# Substitutions in a minibinder against a VapC toxin

The target was a type II toxin-antitoxin system VapC family toxin.

Target sequence: MIGLDTNVVVRYLVQDDPRQSPIASALIEDLTEADPGYLSLVTVVEVYWVLRRAYKVPGARCVEVLNGLLDARELRVERDEVVRSALAECRSGVDFADAVIAELGRAAGCQRTETFDRRAARHHAMHLIDEGAAAPNRPEPAATSSTSSEKTGLASTTAPVHTRTSG

Starting binder: SREQLRRFMEELVARARARGFEVLSIEPATPRFINMPIRTRRGEVEELIIAATPDMSDERFDRQLDAHDEALDEINQ

Predicted complex (target, then binder):
């Protein structure tokens, strides 16, 4: 059993590097159920973020790509039950990394996971920290918190031109 | 079945073209993923990655088509 780094998985999925993508494909296609590749939770979360931020892949497609990796018998995913539960929560608008944090907390016996992030708090195991003990006239921090998830601009994800093969 | 996969790939192409995208190629580049580079209306190339195997159920193929439509509609925004 061999471990697969984020870059290897991304080259395999995206097929955008004329040197590394064929190497990644050959490596992964030699794996079997009896001799699988290993994906750590860190690798899975990083793959999600690379697809989302560098490649601008929509969230629904990232979920389906990760489900496809989980369905691969030649791949063993660390805590695959946690990953599947986290992916299911993404349909309710919870970010995948936040869902993984919450599911791991649950599995460890945590009563809840505390957060300042309203989107993360959509997860049933997360609790939004109550800042409402503040004085009635306190400026509303919620308006500014919407910027903490700024999607500006990593942007330039640029699809590499995938000039295929010899087809 | 391979025939179902072939029809699914044709449907992926048709839905992208219906939205004004140019499909540059479509290939089951790996055993579990189809890569379909498209050119957007802005001229950018995007690599679509679709989880599909010949032995998927009709329900799983439909789910992948739904995710494909969502992705195409988001790119067009």
């Amino acid at each position: 059993m061999i471990g697969l780094d984020t870059n290897v998985v991304v080259r395999y999925l995206v097929q955008d590097d004329p040197r590394q993508s064929p190497i990644a494909s050959a490596l992964i296609e030699d794996l079997t159920e009896a001799d699988p590749g290993y994906l750590s939770l860190v690798t899975v979360v990083e793959v999600y973020w690379v697809l989302r931020r560098a490649y601008k892949v929509p969230g629904a497609r990232c979920v389906e790509v990760l489900n496809g990796l989980l369905d691969a018998r030649e791949l063993r995913v660390e805590r695959d039950e946690v990953v599947r539960s986290a992916l299911a929560e993404c349909r309710s608008g919870v970010d995948f990394a936040d869902a993984v944090i919450a599911e791991l907390g649950r599995a460890a016996g945590c009563q809840r996971t505390e957060t300042f992030d309203r989107r993360a708090a959509r997860h049933h195991a997360m609790h939004l920290i109550d800042e409402g003990a503040a004085a009635p006239n306190r400026p509303e921090p919620a308006a500014t918190s919407s910027t903490s998830s700024e999607k500006t601009g990593l942007a330039s994800t640029t699809a590499p031109v995938h000039t295929r093969t010899s087809g | 079945s391979r025939e179902q996969l072939r029809r699914f790939m044709e449907e992926l192409v048709a839905r992208a073209r219906a939205r004004g995208f140019e499909v540059l190629s479509i290939e089951p580049a790996t055993p579990r993923f189809i890569n379909m580079p498209i050119r957007t209306r802005r001229g950018e190339v995007e690599e679509l990655i679709i989880a599909a195997t010949p032995d998927m159920s009709d329900e799983r193929f439909d789910r992948q088509l739904d995710a494909h439509d969502e992705a195409l509609d988001e790119i067009n925004q």

All structures were modeled, so every binding effect is a prediction rather than a measurement.

## P37S

Binder P37, in strand 2, had no lasting contact with the target. The P37S variant was dropped, being predicted to bind far worse than the starting design. No reliable binding arrangement emerged. Contacts did not explain this, although proline's rigid backbone may have helped shape the binder.

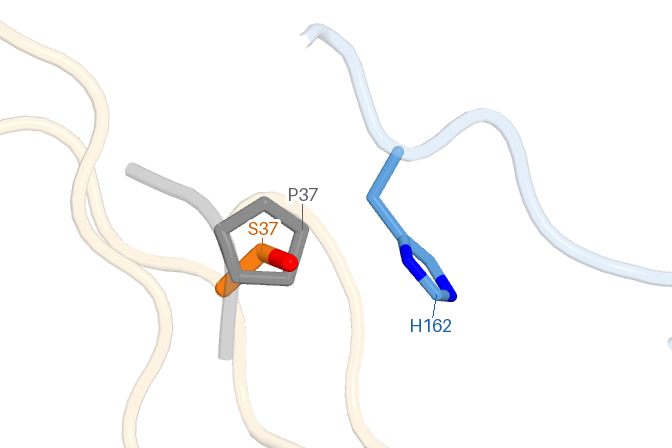
P37S overlaid on the earlier pose near target H162, with the old side chain gray, the new one orange and target residues blue. Dashes in these pictures mark polar contacts in a single prediction; the discussion ignores those that don't recur across predictions.

## Q4R

Binder Q4, in helix 1, did not consistently reach the target. The sequence containing Q4R was predicted to bind more tightly and became the best design so far. R4 also stayed off the interface, but binder E74 gained a salt bridge to target R52. Any benefit was presumably indirect.

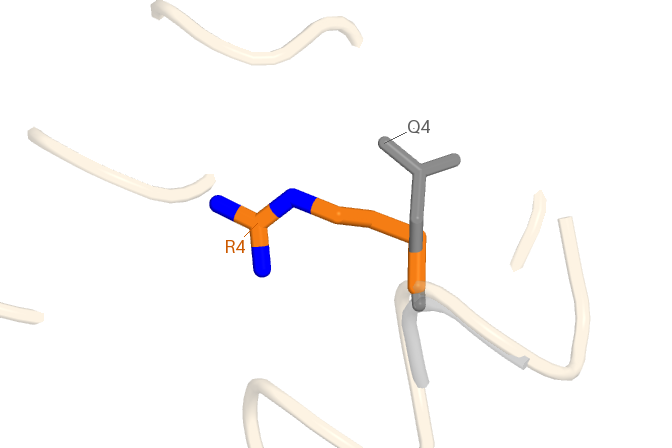
Q4R, with no target residue close enough to draw.

## E46R+Q64E+A71G

Binder E46, in strand 3, grazed target Y55 and K56. In helix 2, binder Q64 hydrogen-bonded to and lay against target E64, and binder A71 rested on target P58. This variant showed far better predicted binding, and all three substitutions were carried forward.

R46 lay along target K56 and hydrogen-bonded to its backbone, while binder E44 gained a salt bridge to that lysine. The new binder E64 formed a salt bridge and a backbone hydrogen bond with target R61. G71 only brushed target P58, and binder A67 lost its packing against target E64. The added polar bonds plausibly outweighed the like charges now adjacent (binder R46 with target K56, and the two E64 residues), but no single substitution could be credited.

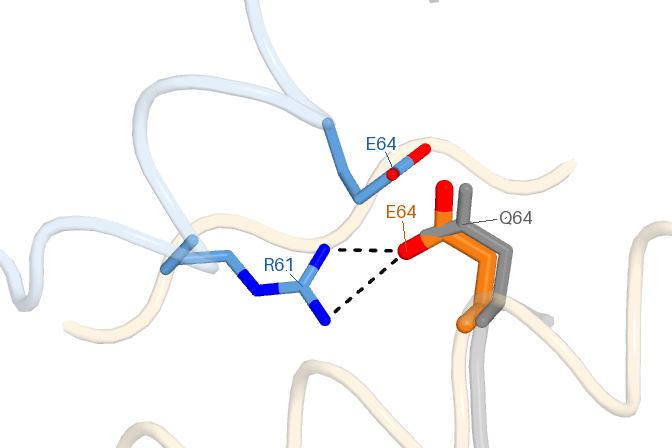
Q64E with target R61 and E64.

## A67S

Binder A67, in helix 2, sat against target A60. With A67S, the candidate was likely a poorer binder than the best design so far, by prediction, and was set aside. S67 hydrogen-bonded to target R61 and the backbone of target A60 and touched target E64, while binder I49 gained a backbone hydrogen bond to target R61. The extra bonds may not have repaid the cost of stripping water from a hydroxyl group.

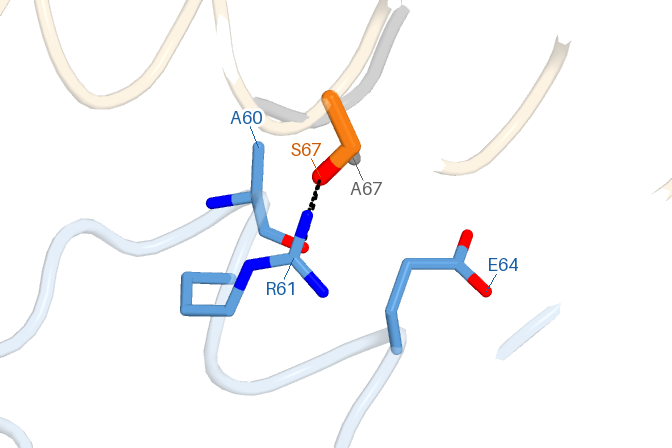
A67S with target A60, R61 and E64.

## N35Y

Binder N35, in strand 2, hydrogen-bonded to the backbone of target L13 and V14 and touched target Q15. With N35Y in place, predicted binding fell sharply. Y35 only leaned on target V14, the binder shifted, and the salt bridge from binder E44 to target K56 disappeared. Asparagine's compact amide probably suited these backbone groups in a way the bulky ring could not.

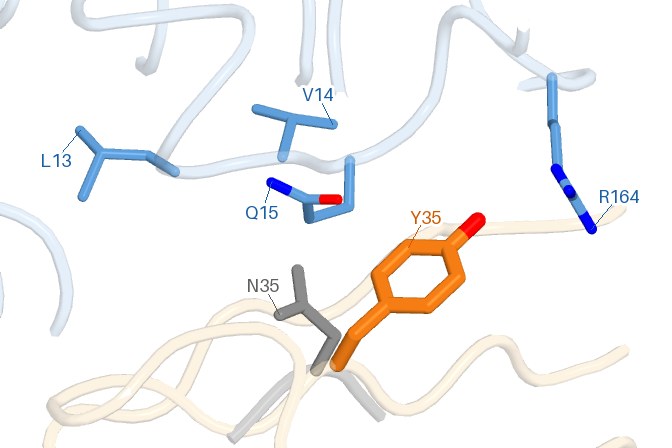
N35Y with target L13, V14, Q15 and R164.

## R32Q+E44Y+E70V

Binder R32, in a loop, touched target A72 and formed a salt bridge with target E74. Binder E44, in strand 3, paired with target K56, and binder E70, in helix 2, contacted target A60. The variant was discarded because its predicted binding was far worse. Modeling found no dependable pose. Removing the charges behind two salt bridges was a plausible cause, though the effects were not separated.

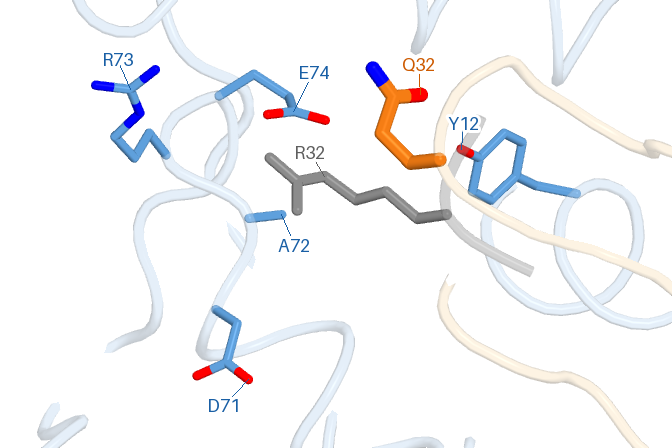
R32Q overlaid on the earlier pose, with target Y12 and D71 to E74.

## R32K+N35T+L48M

Binder R32 paired with target E74, binder N35 bonded to the backbone of target L13 and V14, and binder L48, in strand 3, skimmed target P58. The sequence containing these substitutions was predicted to bind much more loosely. Its placement was uncertain. Although the changes were conservative, lysine lacks arginine's broad guanidinium group and threonine lacks asparagine's amide, so either might have disturbed a polar anchor.

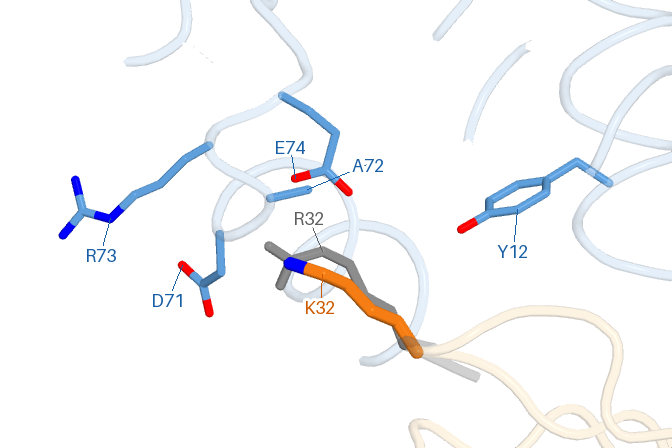
R32K with target Y12 and D71 to E74.

## P31N+F33Y+A51N

Binder P31, in the loop, touched target E29. Binder F33, in strand 2, nestled among target Y12, L13, V65, G68 and L69, while binder A51, in strand 3, lay at the edge of target R61, E64 and G68. The variant showed far poorer predicted binding.

The binder moved, leaving N31 and N51 without stable partners and Y33 grazing only target T6. Binder E44 and R46 lost their bonds to target K56, and binder I50 left target R61. A hydroxyl may have been unwelcome in the largely nonpolar site around F33, but the other substitutions could also have contributed.

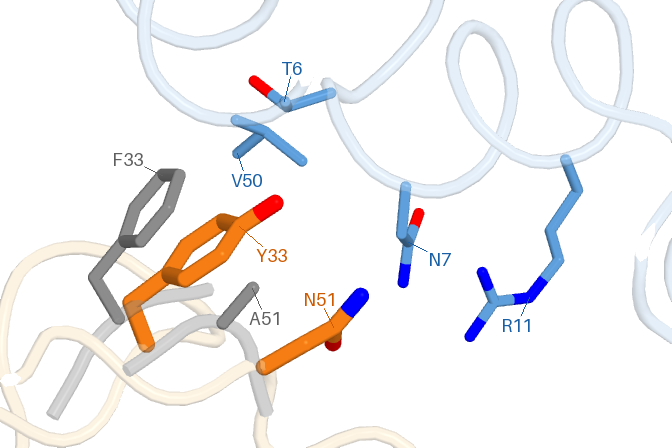
F33Y and A51N, with the old binder overlaid on the new pose, near target T6, N7, R11 and V50.

## A51E

Binder A51 made only marginal contact with target R61, E64 and G68. With A51E, modeling indicated a far poorer binder than the best design so far. No convincing complex formed. The position probably had little room for a larger polar residue, consistent with the candidate containing A51N, and target E64 may also have repelled the new charge.

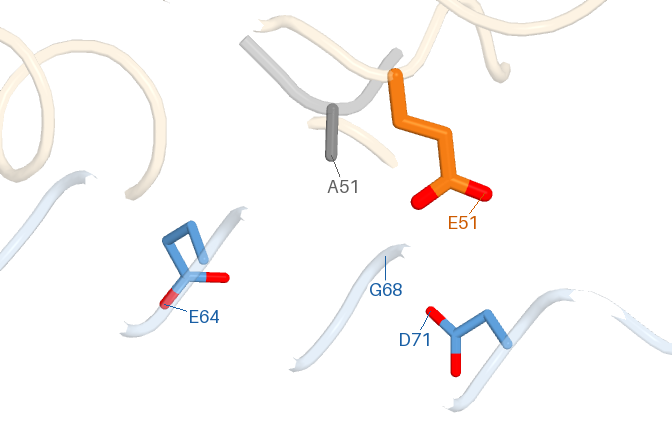
A51E overlaid on the earlier pose, with target E64, G68 and D71.

## R32E+E47Q+I75L

Binder R32 formed its salt bridge to target E74, binder E47 in strand 3 brushed target V14 and V57, and binder I75 in helix 2 rested on target P58. With these substitutions in place, predicted binding dropped steeply. The pose was unresolved. Turning the attraction to target E74 into repulsion was a likely contributor, although it was not tested alone.

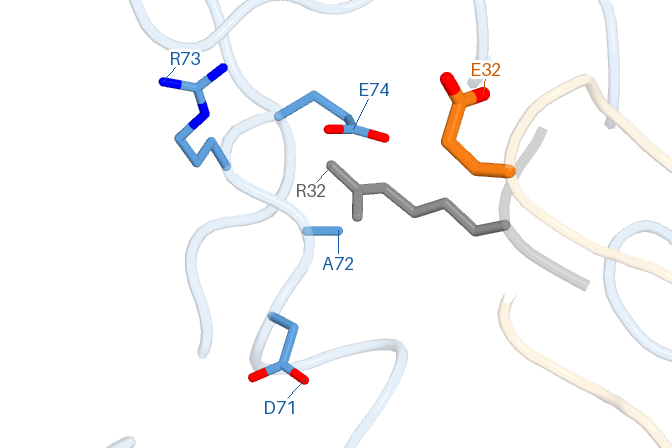
R32E overlaid on the earlier pose, with target D71 to E74.

## I49H

Binder I49, in strand 3, fitted against target L13, V14 and V65. The I49H variant was rejected, with far weaker predicted binding. The binder could not be placed reliably. A flat, polar imidazole was probably a poor replacement for a branched hydrocarbon on this hydrophobic patch.

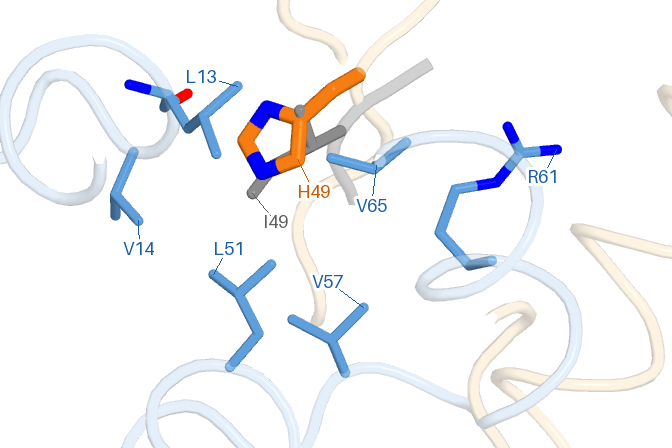
I49H overlaid on the earlier pose, with target L13, V14, L51, V57, R61 and V65.

## R32L+I50E+G71A

Binder R32 contacted target A72 and E74, binder I50 in strand 3 lay against target R61, and binder G71 skimmed target P58. The sequence containing these substitutions was predicted to bind far less tightly. No well-defined pose remained. Leucine could not supply the salt bridge, and glutamate may have spoiled the packing at position 50. The return to A71 could not be judged separately.

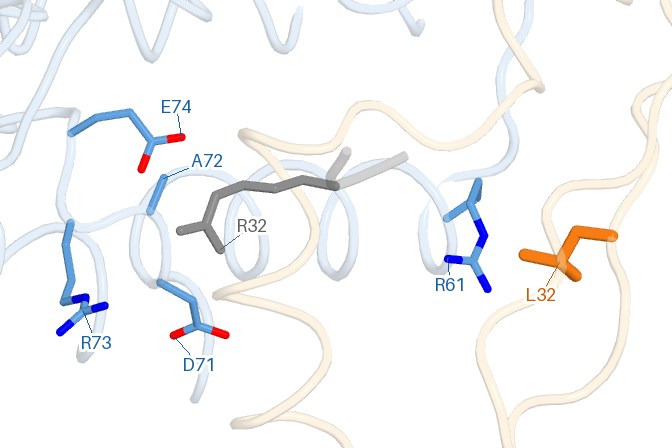
R32L overlaid on the earlier pose, with target R61 and D71 to E74.

## R32N

Binder R32, the partner of target A72 and E74, was here replaced alone. The R32N variant showed much poorer predicted binding. It had no trustworthy pose. Together with the candidates carrying glutamine, lysine, glutamate or leucine here, this suggested a need for arginine's combination of reach, charge and hydrogen bonding.

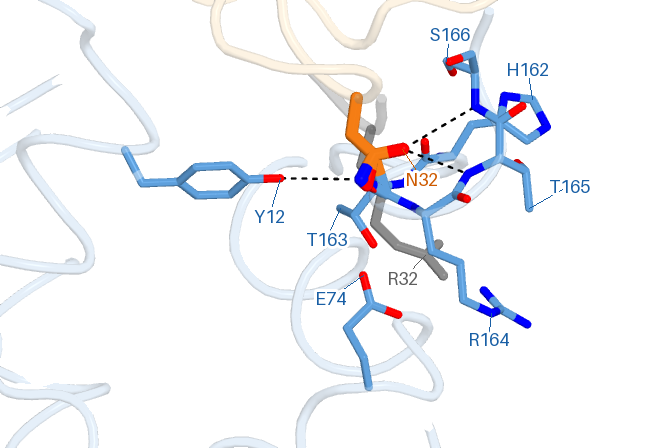
R32N with target Y12, E74 and H162 to S166.

## E47L+H68L

Binder E47 lightly touched target V14 and V57, and binder H68, in helix 2, grazed target R61. With E47L+H68L, the candidate was predicted to be a better binder than the best design so far and replaced it.

L47 settled against target V14, and binder L48 now packed against target P58, while L68 remained peripheral. Binder A29 and N35 lost contact with target Q15, as did binder F33 with target Y12. Exchanging a charge for a hydrocarbon beside target V14 plausibly helped, though neither substitution was isolated.

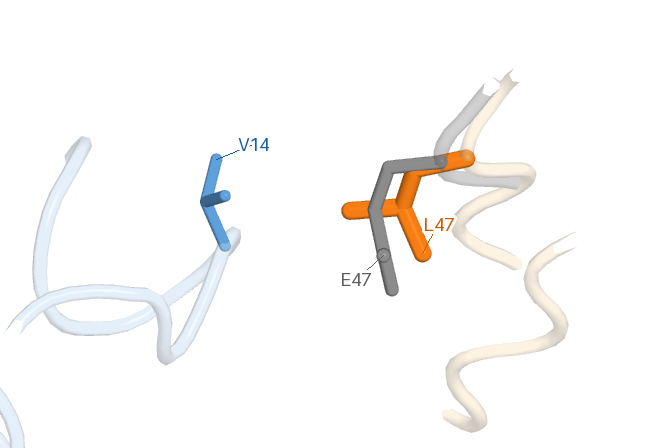
E47L with target V14.

## T30I+I50A+I75S

Binder T30, in strand 1, touched target Y12, while binder I50 and I75 lay against target R61 and P58, respectively. With these substitutions in place, predicted binding declined greatly. Modeling yielded no credible arrangement. Shortening both isoleucines probably removed useful packing, though T30I may have shared responsibility.

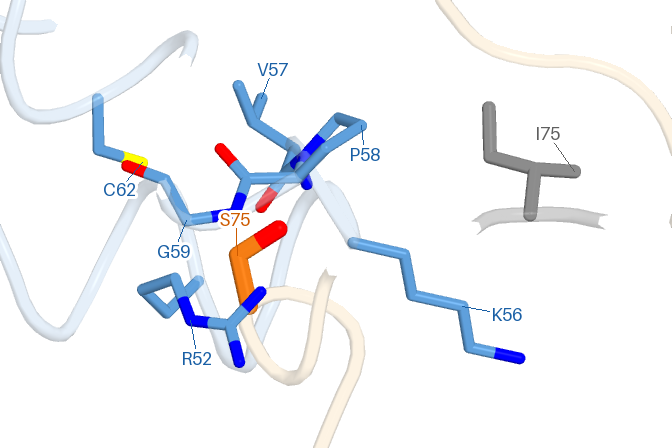
I75S overlaid on the earlier pose, with target R52, K56 to G59 and C62.

## Final design

The best design overall carried Q4R+E46R+E47L+Q64E+H68L+A71G. It was predicted to bind far better than the starting design, with a confidently modeled interface.

Final binder: SRERLRRFMEELVARARARGFEVLSIEPATPRFINMPIRTRRGEVRLLIIAATPDMSDERFDRELDALDEGLDEINQ

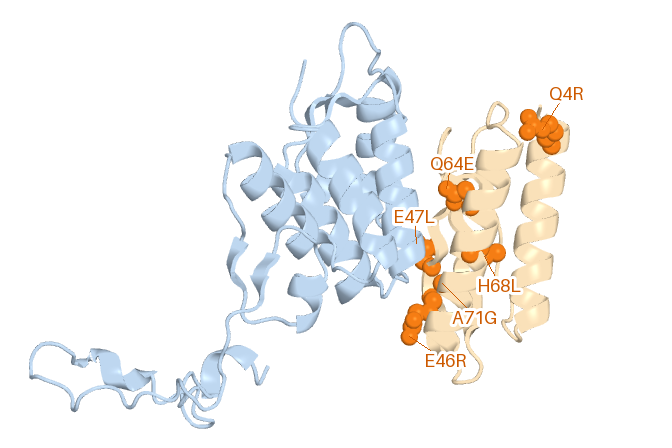
The final complex, with the target pale blue, the binder pale orange and side chains differing from the start as orange spheres.

## What the predictions favored

The predictions favored a hydrophobic center, with binder F33, L47 and I49 covering target L13, V14, V65, G68 and L69. Binder L48 and I75 added nonpolar contact with target P58, and binder I50 with target R61.

Around this center, the favored polar anchors were arginine at binder position 32 for target E74 and asparagine at 35 for the backbone of target L13 and V14. Binder E44 and R46 engaged target K56, and binder E64 and E74 paired with target R61 and R52, respectively. Binder R60 and R63 complemented target E64, with R60 also reaching target D71.

Single substitutions argued against replacing binder R32 or P37, putting a bulky ring at 35, or introducing polar or charged side chains at 49, 51 or 67. Evidence for keeping F33, I50 and I75 came only from combined changes. Extra hydrogen bonds alone did not ensure better predicted binding.